Client: The target is a PIN domain-containing protein from Acidobacteriota, and the binder is an antibody Fv.
Target sequence: MNIYLDACCLNRLTDDQNQPRIREEAAAVERVFKLVRDGTVQWISSDALADEIDRNPDLERKSGNVALLALASEIIEENDQIAHRAKALHKAGYGVFDALHLACAEAARVDVMLTTDDRFVRKASRGDGRPRVAVRNPLFWSQENSP
Starting binder, H: and L: chains, each numbered sequentially: VH: EVQLQQSGPELVKPGASVKMSCKASGYTFTSFYVHWVKQKPGQGLEWIGYIDPSNGETKYNEKFKGKATLTSDKSSSTAYMELSSLTSEDSAVYYCARGDTMKYWGQGTLVTVSA VL: DIVMTQSPATLSVTPGDRVSLSCRASQSVDFDLHWYRQKSHESPRLLIKYALIRASGIPSRFSGSGSGSDFTLSINSVEPEDVGVYYCQNSYDVPYTFGSGTKLEIK

Backbone model:
């Protein structure tokens, strides 16, 4: 099983844990990384995620996310087909990074894309831009894919 | 490593044609457009057009239609630009660049049109 | 054709200064706007793609902002190596026009 993670999944691990939903999502993301480390799922990432991580002004968070990115089994390069698909998704209402991530996930033909951004999940579930990959919150996805 | 290696400088007479090359390596040639850009000495950048190597489709800046012809060869991973009916206004450095974001650039081909 | 207007034409600064370079499109180009720096006798180098995203290997002092028709490239602490000409370019519609450039100089 191949998965794609966006930056907010990674960031959840270092977000302020004062809110119960954030703690639950962080625990879910940790379960996803356990599956990646033990080889149960393969994380396919992209240079779009690497670029987004590099933008982060918080050096501790950036450093941690760079270390997490090393767990990806593949890092795909954005090509012009990905870029054109991302433009179409952006015109359908996705943010610039969200559109790039979804286009990369589609090009990699992953089984699911995971994000803690519920707006992103809702847009994809409505069919905005006709996504070719399911977009799920790791909280619910990890419950379905745990023993 | 991604590289775009352009052909060497050209000294040509007015009225002639010149065909220059841009050999790509380090990536899947058909996955990215190849753009061509003109820069006259001491001046800015001017977009000429692109070619999609996967199917041979081209788009041109209207200013360069009839002047520039873009082609590519999948088997050699090489893009070409031919400039016809050369005048002194065509004296410039010509760059190839990969993809719509132009992340990788060739080193440029200097064309000098001199009587 | 979409006209890309850059200002100022020349910017003379002292190392350590924060600078902002402006690019204005004659019509909306959404986020299809890229920034390049060209040093003397070199090919242009991509700095920022899609208005906002720093290209890999570009120092964190560079950032991009804006959307639609008004864009800004910011350098939060200019270094001597940043001398060169900065171009914006649209990739929204053919022709993919460049701006006229902003020359960055050190005093």
């Amino acid at each position: 099983m191949n998965i794609y993670l966006d930056a907010c999944c990674l960031n959840r691990l270092t977000d302020d844990q004062n809110q119960p939903r954030i703690r639950e999502e962080a625990a879910a993301v940790e379960r996803v990384f356990k599956l990646v480390r033990d080889g149960t799922v393969q994380w396919i990432s992209s240079d779009a995620l690497a670029d987004e991580i590099d933008r982060n002004p918080d050096l501790e968070r950036k450093s941690g996310n760079v270390a997490l990115l090393a767990l990806a089994s593949e890092i795909i390069e954005e090509n012009d087909q990905i870029a054109h698909r991302a433009k179409a998704l952006h015109k359908a209402g996705y943010g610039v990074f969200d559109a790039l991530h979804l286009a990369c996930a589609e090009a990699a033909r992953v089984d699911v894309m995971l994000t803690t951004d519920d707006r992103f999940v809702r847009k994809a579930s409505r069919g905005d831009g006709r996504p070719r990959v399911a977009v799920r919150n790791p909280l619910f996805w990890s419950q379905e894919n745990s023993p | 490593e991604v590289q775009l290696q352009q052909s060497g400088p050209e000294l040509v007479k007015p009225g002639a044609s010149v065909k220059m090359s841009c050999k790509a390596s380090g990536y899947t040639f058909t996955s990215f457009y190849v753009h061509w850009v003109k820069q006259k000495p001491g001046q800015g950048l001017e977009w000429i057009g692109y070619i999609d190597p996967s199917n041979g489709e081209t788009k041109y800046n209207e200013k360069f239609k009839g002047k520039a012809t873009l082609t590519s060869d999948k088997s050699s991973s090489t893009a070409y630009m031919e400039l016809s009916s050369l005048t002194s206004e065509d004296s410039a450095v010509y760059y190839c660049a990969r993809g719509d974001t132009m992340k990788y650039w060739g080193q440029g081909t200097l064309v000098t049109v001199s009587a | 054709d979409i006209v890309m207007t850059q200002s100022p034409a020349t910017l003379s600064v002292t190392p350590g200064d924060r600078v902002s370079l402006s690019c204005r499109a004659s019509q909306s180009v959404d986020f299809d706007l890229h920034w390049y720096r060209q040093k003397s006798h070199e090919s242009p180098r991509l700095l920022i793609k899609y208005a906002l995203i720093r290209a890999s290997g570009i120092p964190s002092r560079f950032s991009g902002s804006g959307s639609g028709s008004d864009f800004t490239l910011s350098i939060n602490s200019v270094e001597p190596e940043d001398v060169g000409v900065y171009y914006c370019q649209n990739s929204y519609d053919v022709p993919y026009t460049f701006g006229s450039g902003t020359k960055l100089e050190i005093k």
Every structure and binding effect discussed here is computed; none has been measured.

Client: Is the H:F32Y, L:S91A mutant a poorer binder of the target than the parent sequence?

Consultant: Yes, a far poorer binder is predicted, so the parent sequence stays. In the parent, H:F32 in CDR-H1 packs against target loop residues E77, E78 and N79, while L:S91 in CDR-L3 makes a backbone H-bond to target K87. The mutant's modelled pose is too uncertain to show what replaces these contacts. Tyrosine's added hydroxyl may suit the H:F32 site poorly, but the two edits cannot be separated here.

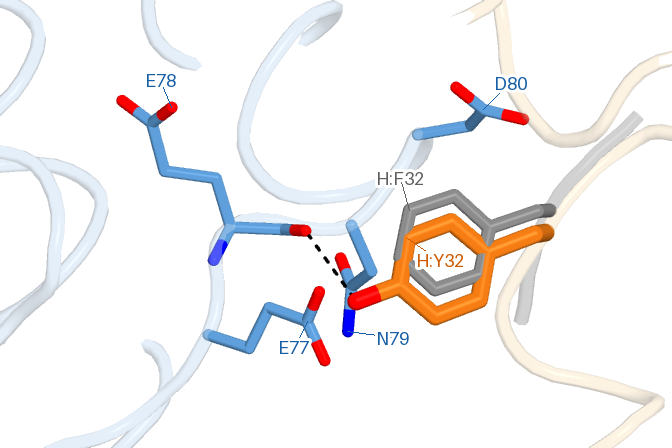
Close-up of H:F32Y, with the old side chain gray, the new one orange and target residues E77, E78, N79 and D80 blue. In every panel, a dashed line is a polar contact in that particular model; some don't hold up in repeat predictions, and the text doesn't count them.

Client: I wonder if you could help me understand the effect of L:F31N on how well the binder recognises the target.

Consultant: Recognition is predicted to suffer, and the edit is dropped. L:F31, in CDR-L1, packs on target H90 and V96. The model gives no reliable position for N31, but a smaller, polar side chain probably cannot replace the aromatic surface lost there.

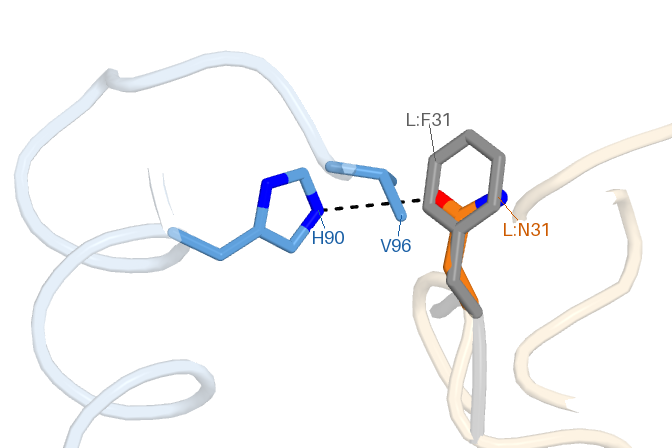
Close-up of L:F31N beside target residues H90 and V96.

Client: Could I trouble you to assess whether L:S56T turns this into a better or a worse binder?

Consultant: Neither; predicted binding stays comparable, and the parent sequence is kept. L:S56, in CDR-L2, has no lasting contact with the target, and T56 does little more than brush target D51. A small change at the rim probably has little to gain or lose.

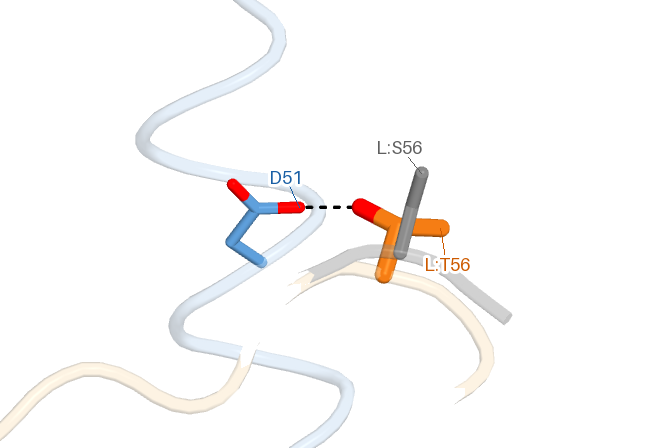
Close-up of L:S56T beside target residue D51.

Client: Does combining H:F32Y with H:Y33K improve complementarity at the interface with the target?

Consultant: No, binding is predicted to worsen, so neither edit is kept. Both residues are in CDR-H1. H:F32 packs on target E77, E78 and N79; H:Y33 makes a backbone H-bond to target D80 and packs on D80 and H84. The mutant again lacks a trustworthy pose. This is the second predicted loss with Y32, which fits a preference for phenylalanine, but K33 could also contribute.

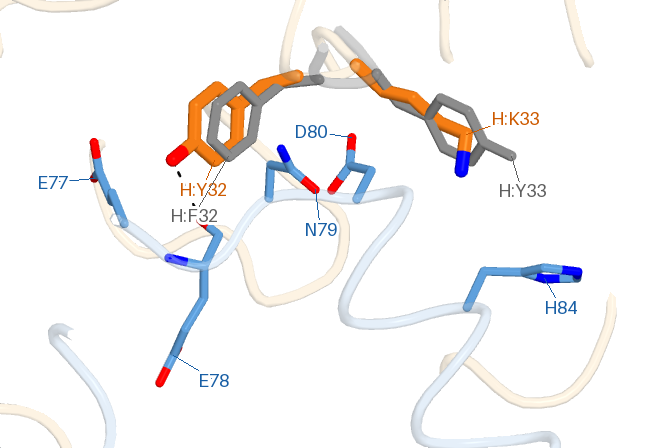
Close-up of H:F32Y and H:Y33K with target residues E77, E78, N79, D80 and H84.

Client: Would H:G99S with L:S56N leave the binder binding the target any differently from the parent sequence?

Consultant: No, essentially no differently, by prediction; the parent sequence stays. H:G99, in CDR-H3, only grazes target D80, and so does S99. Neither S56 nor N56 on the light chain holds a steady contact. L:R54 does move away from the like charge of target K62, without a visible benefit overall.

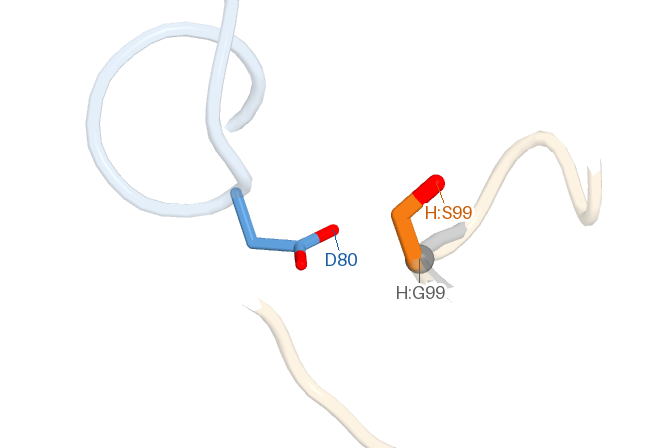
Close-up of H:G99S beside target residue D80.

Client: Is the L:S91A, L:Y92D mutant a poorer binder of the target than the parent sequence?

Consultant: No, it is predicted to be a better binder, and both CDR-L3 edits are carried forward. Residue 91 gives up its backbone H-bond to target K87 and now only skims it. Residue 92, which as tyrosine merely grazed target K91, becomes an aspartate with both a backbone H-bond and a salt bridge to K87. The new pairing of opposite charges is a likely reason, though the edits were not tested apart.

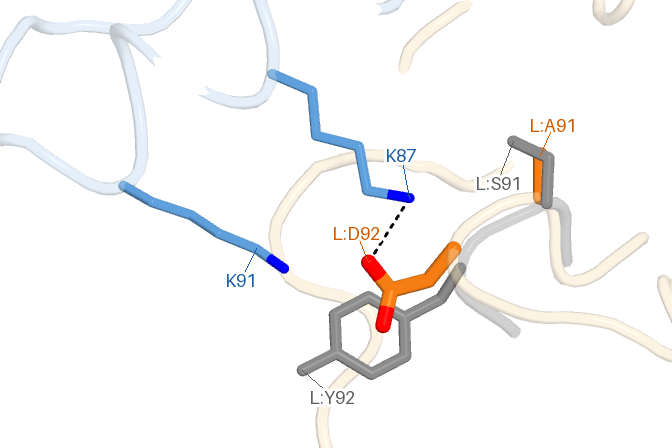
Close-up of L:S91A and L:Y92D with target residues K87 and K91.

Client: I wonder if you could help me understand the effect of H:D100Y on how well the binder recognises the target.

Consultant: Recognition is predicted to improve, and Y100 joins the parent sequence. In CDR-H3, D100 makes a backbone H-bond to target D80 but also sets a like charge beside it. Y100 keeps that backbone bond and packs on D80 and A83, at the cost of an H-bond to target H84. Removing the acid-acid repulsion probably helps. Nearby, H:H35 gains an H-bond to D80.

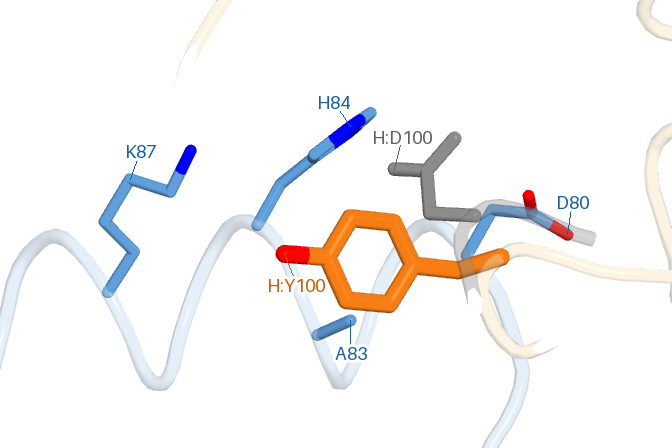
Close-up of H:D100Y with target residues D80, A83, H84 and K87.

Client: Could I trouble you to assess whether H:Y33K with L:L52F makes a better or a worse binder?

Consultant: A better binder is predicted, and both edits are carried forward. H:K33 keeps the backbone H-bond to target D80 but loses tyrosine's packing on D80 and H84. L:F52, in CDR-L2, keeps leucine's backbone H-bond to target R55 and adds packing on R55, V96 and F97. That larger aromatic surface may account for the gain, but the pair was not split. K33 is evidently tolerated in this combination.

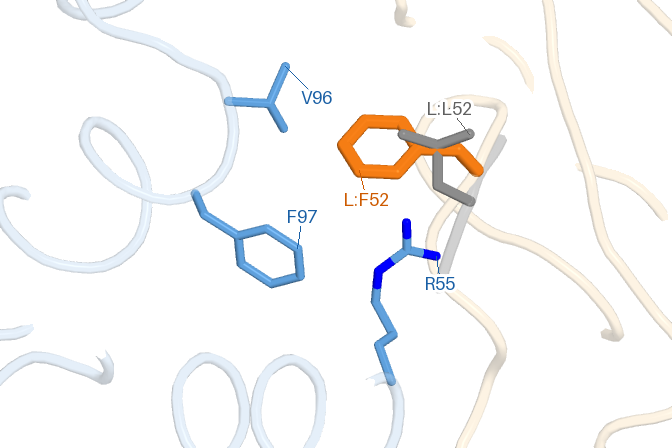
Close-up of L:L52F with target residues R55, V96 and F97.

Client: Does L:R54N with L:A91D improve complementarity at the interface with the target?

Consultant: No, binding is predicted to worsen greatly, so the parent sequence stands. L:R54, in CDR-L2, forms a salt bridge with target D54; N54 only brushes D51. D91 does gain a backbone H-bond and a salt bridge to target K87, yet L:Y50 loses its contacts with E78. Losing the charge pair at D54 is a plausible cause, though D91 is not cleared.

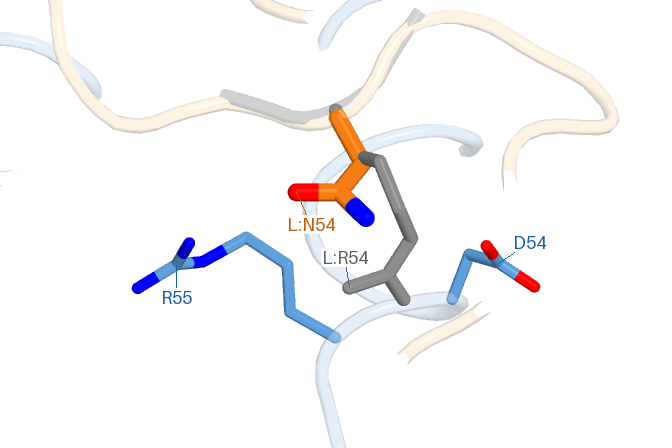
Close-up of L:R54N with target residues D54 and R55.

Client: Would H:G99N with H:Y100I leave the binder binding the target any differently from the parent sequence?

Consultant: No, essentially no differently, by prediction, and neither edit is adopted. N99 gains a side-chain H-bond to the backbone of target E78 and packs on N79. I100 keeps the backbone H-bond to D80 but packs on D80 instead of A83. Losses in CDR-H1, including H:F32's packing on E78, may offset the gains.

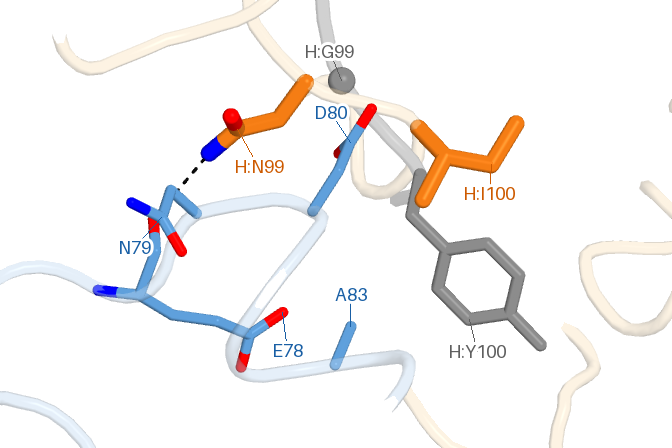
Close-up of H:G99N and H:Y100I with target residues E78, N79, D80 and A83.

Client: Is the H:Y100V, L:D92N mutant a poorer binder of the target than the parent sequence?

Consultant: Yes, a poorer binder is predicted, and the parent sequence is retained. V100 loses tyrosine's backbone H-bond to target D80 and its packing on A83. N92 keeps the backbone H-bond to K87 but, being neutral, cannot keep the salt bridge. Either loss could matter.

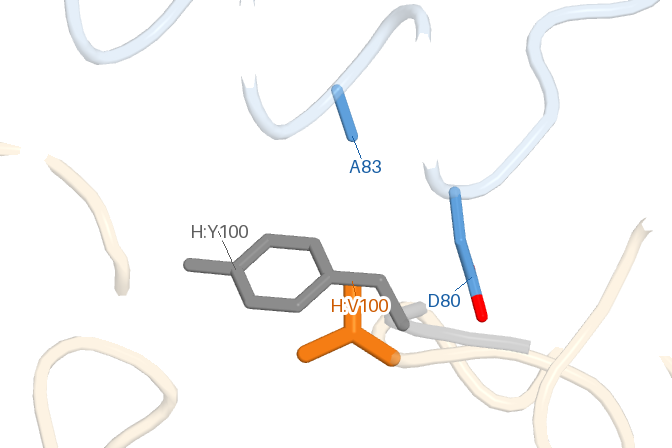
Close-up of H:Y100V with target residues D80 and A83.

Client: I wonder if you could help me understand the effect of H:Y104F with L:A91P on how well the binder recognises the target.

Consultant: Recognition is predicted to suffer, so both edits are dropped. H:Y104, in CDR-H3, and its replacement F104 each only graze target E77. P91 loses alanine's slight contact with K87, and neighbouring L:D92 loses its backbone H-bond to K87. That disturbance around K87 may be the cause, but the edits remain unseparated.

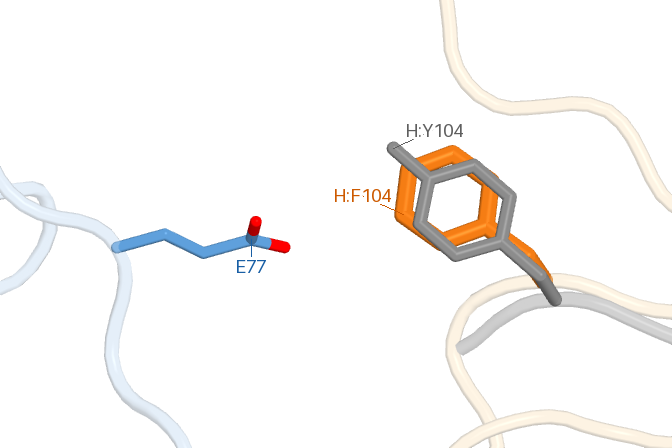
Close-up of H:Y104F beside target residue E77.

Client: Could I trouble you to assess whether H:F32W with L:Y50E makes a better or a worse binder?

Consultant: A much worse binder is predicted, and the parent sequence stays. H:W32 still packs on target E77 and N79 but no longer on E78. In CDR-L2, L:Y50 has an H-bond to E78 and packs on E78 and L100; E50 replaces these with a like charge near E78. That repulsion is a likely contributor, while the tryptophan's share is unknown.

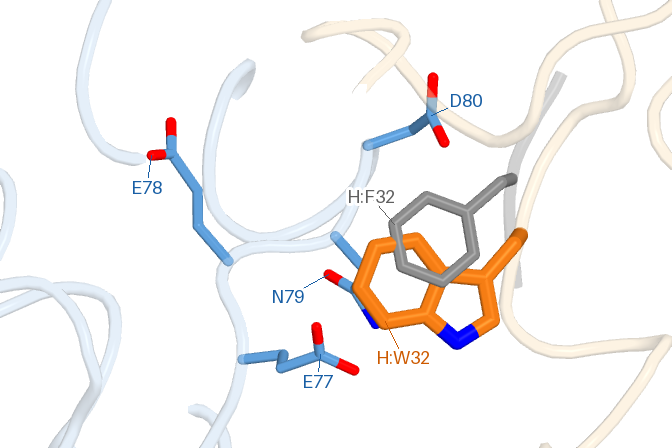
Close-up of H:F32W with target residues E77, E78, N79 and D80.

Client: Does L:D32E with L:I53M improve complementarity at the interface with the target?

Consultant: No, binding is predicted to worsen greatly; neither edit is kept. In CDR-L1, D32 has a salt bridge with target K87, whereas E32 only packs against it. In CDR-L2, I53 packs on D51 and F97; M53 shifts to V96, F97 and L100. L:R54 also loses its salt bridge with D54. Fewer charge pairs may contribute, but the contacts do not fully explain so large a drop.

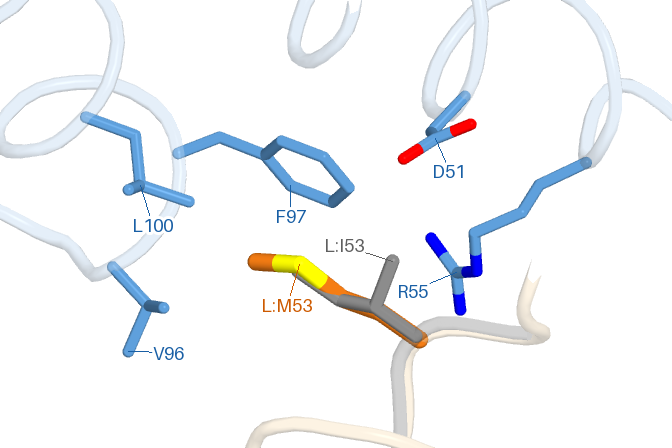
Close-up of L:I53M with target residues D51, R55, V96, F97 and L100.

Client: Would H:R98I with H:Y100R leave the binder binding the target any differently from the parent sequence?

Consultant: Yes, far more weakly, by prediction, so the parent sequence is unchanged. Both edits are in CDR-H3. R98 has a salt bridge with target E77; I98, uncharged, has no steady contact. R100 gains a salt bridge with D80 but sits near the like charge of K87, and the whole pose shifts. H:F32 then loses its packing on E78 and N79. The individual shares cannot be assigned.

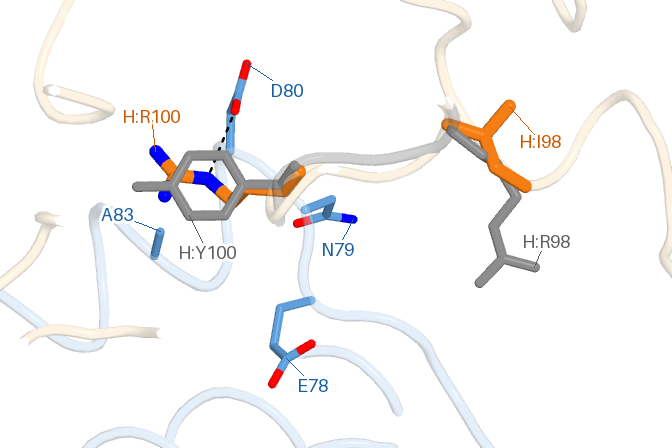
Close-up of H:R98I and H:Y100R, with the old binder laid onto the new pose and target residues E78, N79, D80 and A83 shown.

Client: Which design is the overall best, and what does this target want from a binder?

Consultant: The best is the parent sequence carrying H:Y33K, H:D100Y, L:L52F, L:S91A and L:Y92D, predicted to bind far better than the starting design.
Final design: VH: EVQLQQSGPELVKPGASVKMSCKASGYTFTSFKVHWVKQKPGQGLEWIGYIDPSNGETKYNEKFKGKATLTSDKSSSTAYMELSSLTSEDSAVYYCARGYTMKYWGQGTLVTVSA VL: DIVMTQSPATLSVTPGDRVSLSCRASQSVDFDLHWYRQKSHESPRLLIKYAFIRASGIPSRFSGSGSGSDFTLSINSVEPEDVGVYYCQNADDVPYTFGSGTKLEIK

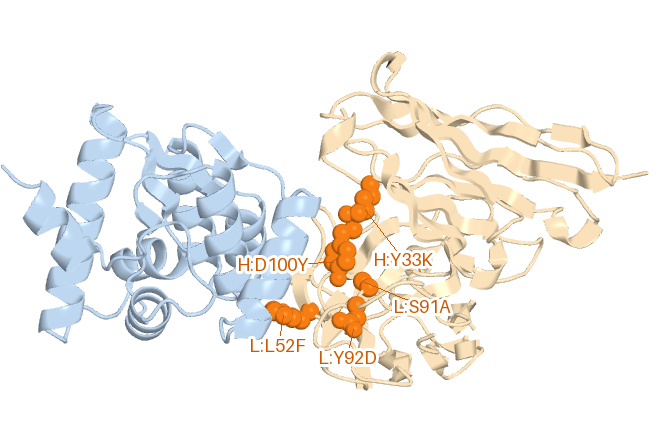
The whole final complex, target pale blue and binder pale orange, with the side chains that differ from the start as orange spheres.

Consultant: The predictions favor matching a patchwork of charge and greasy surface. Target K87 wants acids: L:D32 and L:D92 both pair with it, though more acid at L:91 came with a large loss alongside R54N. Acidic E77 and D54 are met by H:R98 and L:R54, and replacing either arginine coincided with a large loss, always in a paired edit.

Around target H90, V96 and F97, aromatic or greasy side chains fit: keep L:F31, whose change to asparagine was tested alone, and favor L:F52 and L:I53. Keep H:F32 against E77, E78 and N79, since every mutant changing it fared worse, though always with a partner edit.

Near D80, avoid an acid at H:100. Tyrosine is the clearest choice; isoleucine held level alongside G99N, while valine and arginine came with losses. L:Y50 suits E78 and L100, and an acid there looks unwise. L:S56 appears to have little influence.